Minibinder designs against a DUF1934 domain-containing protein

A tyrosine in a glycine-rich loop was the landmark of this site on a DUF1934 domain-containing protein from Eubacteriales, with nonpolar side chains and acidic loops nearby. All structures and binding outcomes here were computed, and none was measured.

Target sequence: MKAVIEFENVDVETGEVMRSQATALASMTEQGMKLTYVEDVSGDGHKTRCTMIFSDNRLRVTRSGELNSDFVYEHGLTHHTKYATGYGSIPVTLQTKHFLHTAEGIDYEAAVLAEEFSLRLALQYTMEMGNELPMERKMKVHVHNLAD

Starting binder, 94 residues: DEDDEEDEDEDDEDGEDDEELTEVLLEVLKAWRKLYRALKPKDPDSPTYVPIMKRFIRRALKKYGLPPDDEVVDKLWRAVLLLFLLFFRHFPPQ

This is the structural model for those sequences.
């Protein structure tokens, strides 16, 4: 099923707001709602495959391509992971402070996705690369079926 | 890709270079983050800043005992740019 993902990120320190969107393929799995899409981060045709898995209390985001990552967001979780590049891996500490999920037309237990569905996720997290580059962000995600 | 995994005898040497390259990558990313926050350029991959950042990469490579060859500098800038775009500009959870 085709879906639209809308992102809004606010950098807590600077107040900078960044918005983006993508079209994804949505399906249900045992772990939750899976979204897959491809992004061209630099705009030069080098593709990164992104997978997001949503449940009522967890978001997992994996990337594969020139840069690889596997991030987990869950209320109160400190998650130790990394960015892997062709020129080394940067350790990342990800701490999720707030996680608020609301959904319509998504049944995680039955693994059923209605033809019309909506998911809203609001989370706040800190991320620290190499124990030296801290940041804090508020992120809102809105996922819905692509009309028609 | 299995062949890459079977090159384990060179992993120690590559791992040592990877560790130093990781330190260079972090130092350059910190410098670029400061520059971006101070100037807030419309386009973070603007060619206006590329020569400045490549000079910084050369200095960082020398600091960590690595040769500042143009090919290595260009590839490190690519990695910094991708991390910057993901970390600072395109951070939906990417």

The starting binder used its first and third helices. Its Leu21, Lys75 and Leu76 met that tyrosine, the target's Tyr87, while its Leu25 and Leu26 lay against the target's Ile90.

The first design, Leu21 to Trp with Arg78 to Asn, was predicted to bind much like the start. Trp21 kept the contact with the target's Tyr87. Asn78 lost the arginine's hydrogen bonds to the target's Ser42 and His46 and salt bridges to Asp44 and Glu66, so these may have been worth little. Neither mutation was kept.

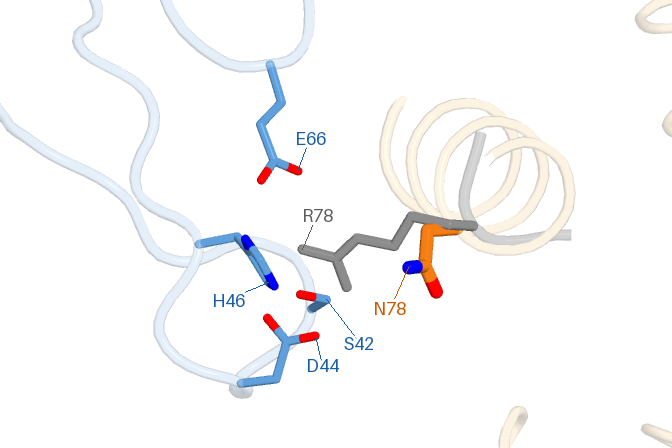
Arg78 to Asn near the target's Ser42, Asp44, His46 and Glu66, with the old side chain gray, the new orange and target residues blue. Only one of the repeated predictions is pictured each time, with dashes for its possible hydrogen bonds; only those that persist from model to model count as bonds in the text.

Asp45 to Leu with Pro92 to Glu yielded a binder expected to grip just as firmly as the start. Position 45 made no lasting contact either way. Glu92 rested on the target's Met18 and Ser20, in a region the proline had only grazed, but the pair was dropped.

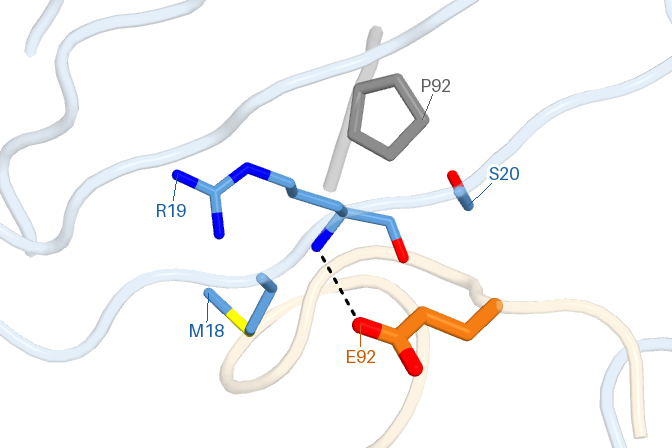
Pro92 to Glu near the target's Met18, Arg19 and Ser20, with the old binder overlaid on the new pose.

Asp18 to Arg with Leu21 to Tyr probably tightened binding. Arg18 reached the target's Gly88, where the short aspartate had held nothing, and Tyr21 stayed against the target's Tyr87. Longer reach or aromatic packing could have helped, and both mutations were carried forward.

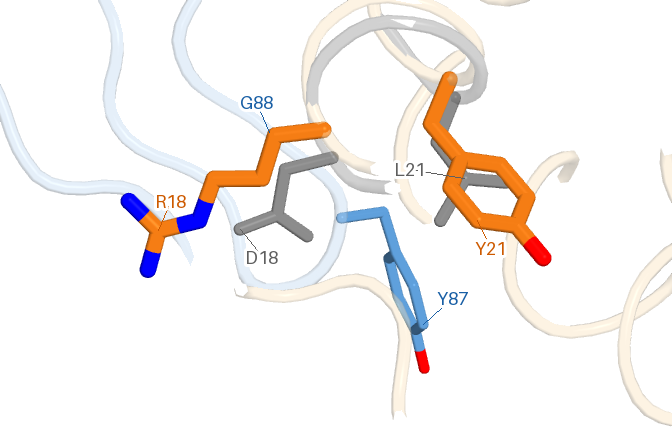
Asp18 to Arg and Leu21 to Tyr beside the target's Tyr87 and Gly88.

For Leu25 to Val, Leu29 to Gly, Leu82 to Tyr and Leu86 to Trp together, the computed verdict was severely detrimental. No reliable bound arrangement emerged. Leu25 had touched the target's Ile90, and Leu82 and Leu86 its Val41 and Leu67. Shrinking side chains on one helix while enlarging them on another may have spoiled the fit, and glycine also tends to destabilize helices.

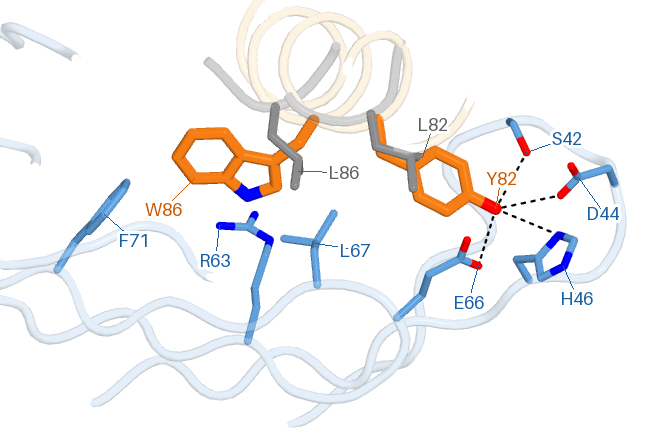
Leu82 to Tyr and Leu86 to Trp, with target residues including Arg63, Glu66 and Leu67.

With Phe87 to Met and Pro92 to Glu, predicted affinity was preserved. The pose shifted, and Met87 lay on the target's Tyr83 and Met127, where the ring had met Met127, Met129 and Met135. Its backbone still bonded to the target's Arg137, though the binder's Phe88 lost its own bond there. Glu92 gave up the target's Phe7 and only brushed Met18. Neither was retained.

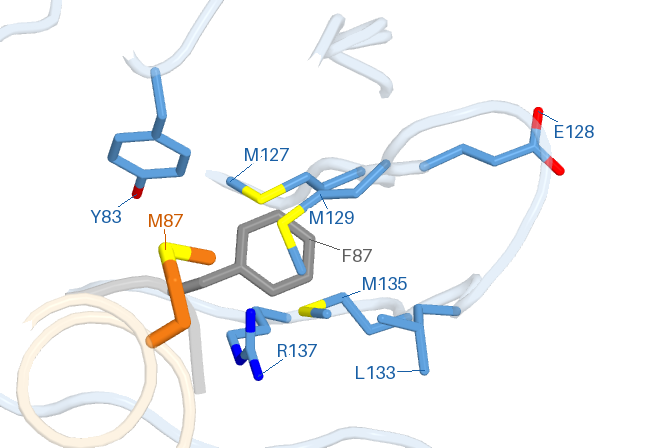
Phe87 to Met among the target's Tyr83, Met127, Met129, Met135 and Arg137.

The binder with Arg37 to Met and Phe91 to Asn was expected to bind as avidly as the best design so far. A salt bridge to the target's Glu13 disappeared. Asn91 traded packing on the target's Tyr125 for hydrogen bonds to Asn9, Ser20 and the backbone of Met18 and Arg19. Gains and losses may have cancelled, and the pair was set aside.

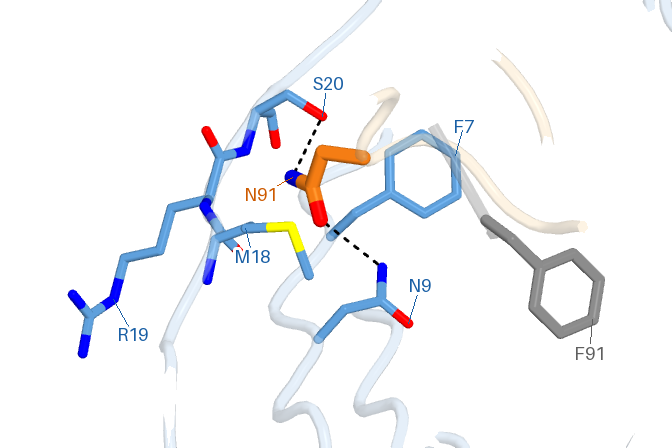
Phe91 to Asn near the target's Asn9, Met18, Arg19 and Ser20, with the old binder overlaid on the new pose.

Glu13 to Ile with Leu76 to Trp made no real difference to predicted binding and was not kept. The binder's Ile13 just skimmed the target's Gly86, and Trp76 met the target's Tyr87 as the leucine had, suggesting room for bulk but no reward.

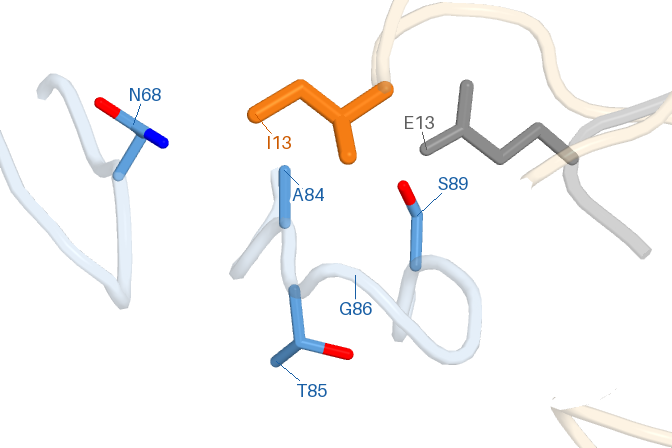
Glu13 to Ile near the target's Thr85 and Gly86, with the old binder overlaid on the new pose.

Leu25 to Met with Lys75 to Asp yielded a firmer modelled grip than the best design so far. The longer, flexible methionine touched the target's Tyr87 as well as Ile90. Asp75 added a hydrogen bond to that tyrosine, whose hydroxyl is a natural partner for a carboxylate. Either could account for the gain, and both were carried forward.

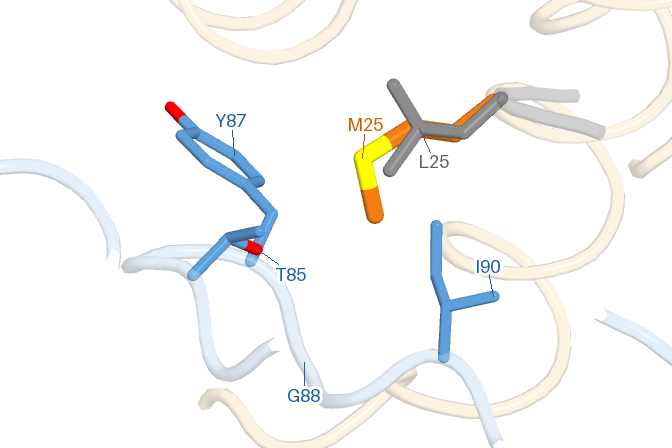
Leu25 to Met beside the target's Thr85, Tyr87, Gly88 and Ile90.

Met25 to Gly, Val72 to Leu, Leu82 to Met and Phe91 to Leu probably left binding far weaker. The complex could not be modelled with confidence. Glycine removed the side chain bridging the target's Tyr87 and Ile90, a plausible cause, but the design also lost the Phe91 ring, then lying against the target's Val61, Phe71 and Tyr73.

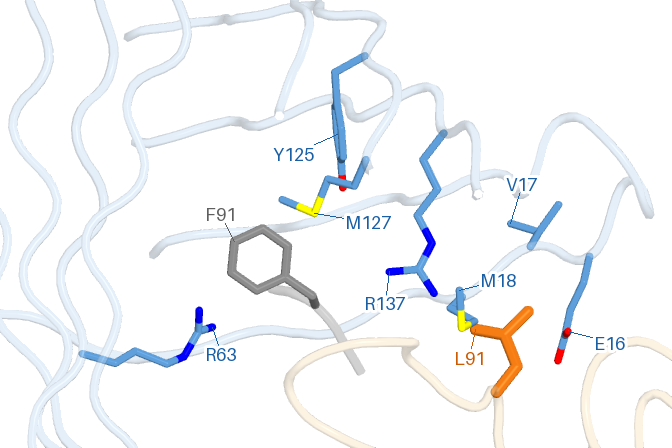
Phe91 to Leu near the target's Arg63, Tyr125 and Met127, with the variant overlaid on the earlier pose.

Met25 to Arg with Phe91 to Asp was also computed to be strongly detrimental. Arg25 bonded to the backbone of the target's Tyr87 but brought a charge against nonpolar Ile90. Asp91 formed a salt bridge with the target's Arg63 while sitting close to the like charge of Glu39, and the binder's Tyr21 came off Tyr87. Since Asn91 had been tolerated, the new charges seemed likelier causes than loss of the ring.

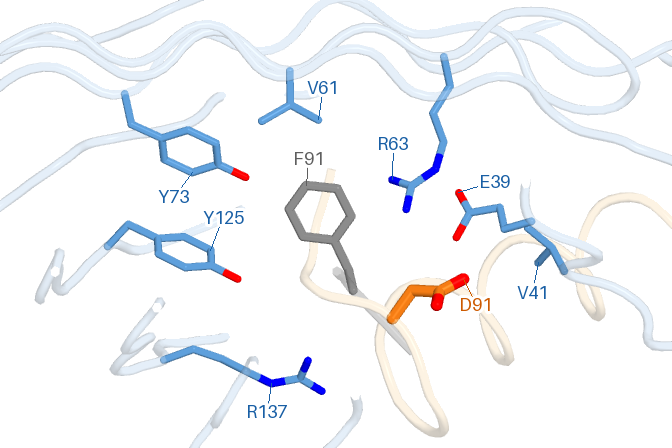
Phe91 to Asp among the target's Glu39, Val61, Arg63 and Tyr73.

With Tyr21 to Trp and Gln94 to Arg, predicted affinity slipped. Trp21 still met the target's Tyr87, while Arg94 found no stable partner and the binder's Pro93 lost its contacts with the target's Ser20 and Glu39. Either the tail's loosening or the ring swap could have been responsible.

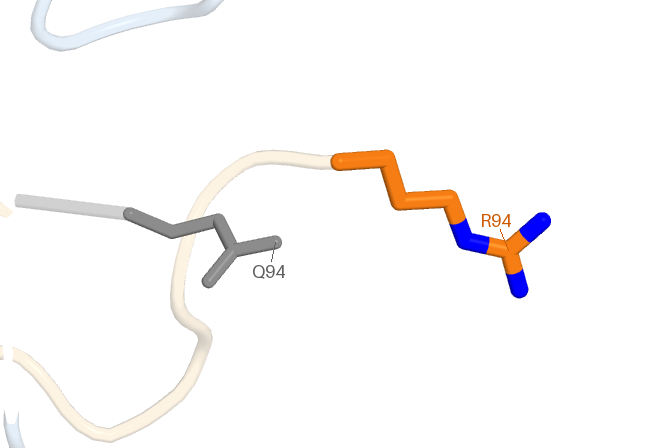
Gln94 to Arg, with the old binder overlaid on the new pose and no target residue near enough to draw.

The binder with Arg33 to Phe and Leu76 to Tyr was expected to bind far less avidly than the best design so far. Phe33 leaned on the target's Leu133 but could not replace the arginine's hydrogen bond to the backbone of Pro134, and the binder's Leu26 left the target's Met129 and Gly130. Tyr76 stayed on the target's Tyr87. The earlier tolerance of Trp76 pointed toward position 33, without proving it.

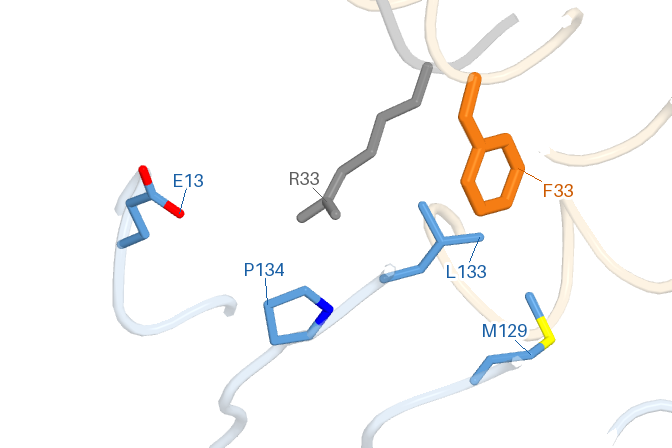
Arg33 to Phe near the target's Met129, Leu133 and Pro134.

According to the prediction, Thr22 to Val, Lys30 to Val, Leu83 to Val and Pro92 to Lys together bound better than the best design so far. Val22 gave up a hydrogen bond to the backbone of the target's Ser89 and nestled along Gly88, Ser89 and Ile90. Val30 kept the packing on the target's Glu132 and Leu133 without the salt bridge. Val83 added the target's Met129 to its contacts with Leu67, Tyr83 and Ile90, and Lys92 bonded to the backbone of the target's Ser42. Closer nonpolar packing may have outweighed the lost polar bonds. All four were carried forward.

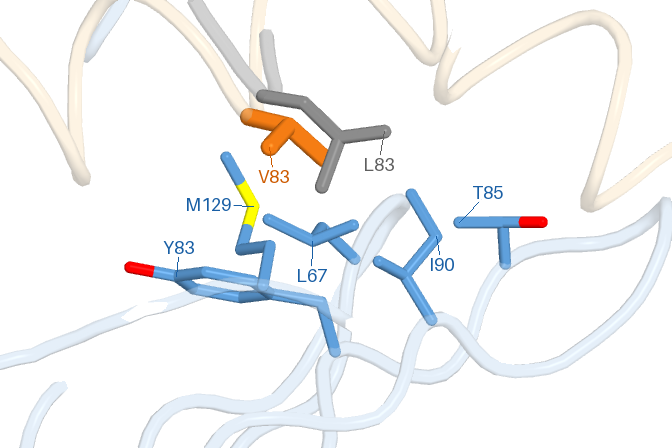
Leu83 to Val among the target's Leu67, Tyr83, Thr85, Ile90 and Met129.

Arg37 to Gln, Phe87 to Met, Phe88 to Met and His90 to Gly yielded about the same modelled grip and were not kept. The salt bridge to the target's Glu13 went again, and Gly90 had only faint contacts. Both methionines retained backbone hydrogen bonds to the target's Arg137, which need no aromatic ring, and Met87 stayed against the target's Met129 and Met135.

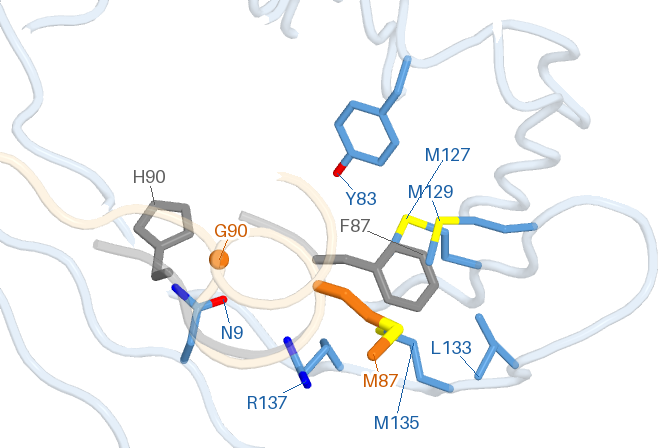
Phe87 to Met and His90 to Gly, with target residues including Asn9, Met129, Met135 and Arg137.

Val22 to Ala with Leu85 to Arg probably weakened binding. Ala22 lost the target's Gly88 and Ile90 and scarcely reached Ser89. Arg85 kept the leucine's packing on the target's Val41 and Ser42 and bonded to their backbones, while the binder's Lys92 lost its bond to Ser42. The lost packing at position 22 was a plausible cause.

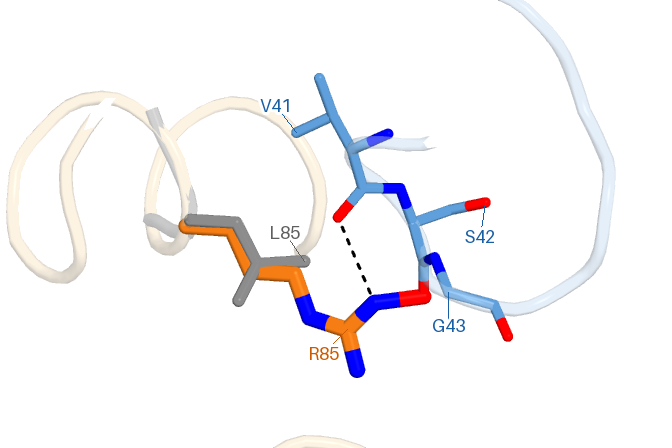
Leu85 to Arg beside the target's Val41, Ser42 and Gly43.

The best design overall carried Arg18, Tyr21, Val22, Met25, Val30, Asp75, Val83 and Lys92. It was predicted to bind far better than the start, with a confidently modelled interface.

Final binder: DEDDEEDEDEDDEDGEDREEYVEVMLEVLVAWRKLYRALKPKDPDSPTYVPIMKRFIRRALKKYGLPPDDEVVDDLWRAVLLVFLLFFRHFKPQ

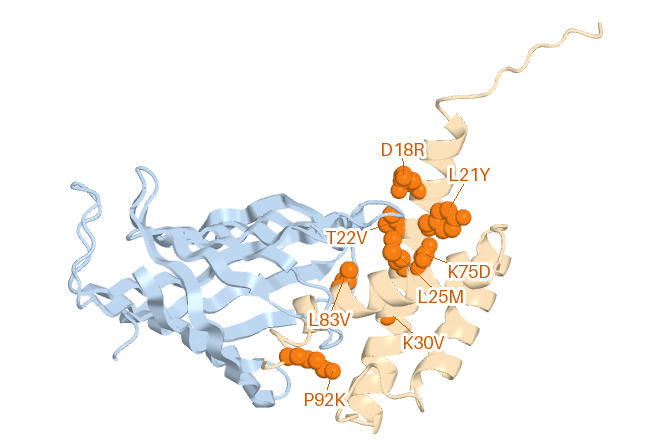
The final complex, with the target pale blue, the binder pale orange and side chains that differ from the start as orange spheres.

Although mutations were only tried in groups, the predictions favored enclosing the target's Tyr87-to-Ile90 stretch with a long arginine at binder position 18, tyrosine at 21, nonpolar valine and methionine at 22 and 25, and a hydrogen-bond acceptor at 75. The best design also placed leucines at 82, 85 and 86 on the target's Val41, compact valines at 30 and 83, and Arg33 within reach of the backbone of the target's Pro134. Binder positions 87 and 88 accepted phenylalanine or methionine, and the salt bridges from 37 and 78 appeared dispensable. The predictions argued against combinations that shrank position 22 or 25, put charges at 25 and 91, replaced Arg33 with a ring, or crowded 82 and 86 with aromatics.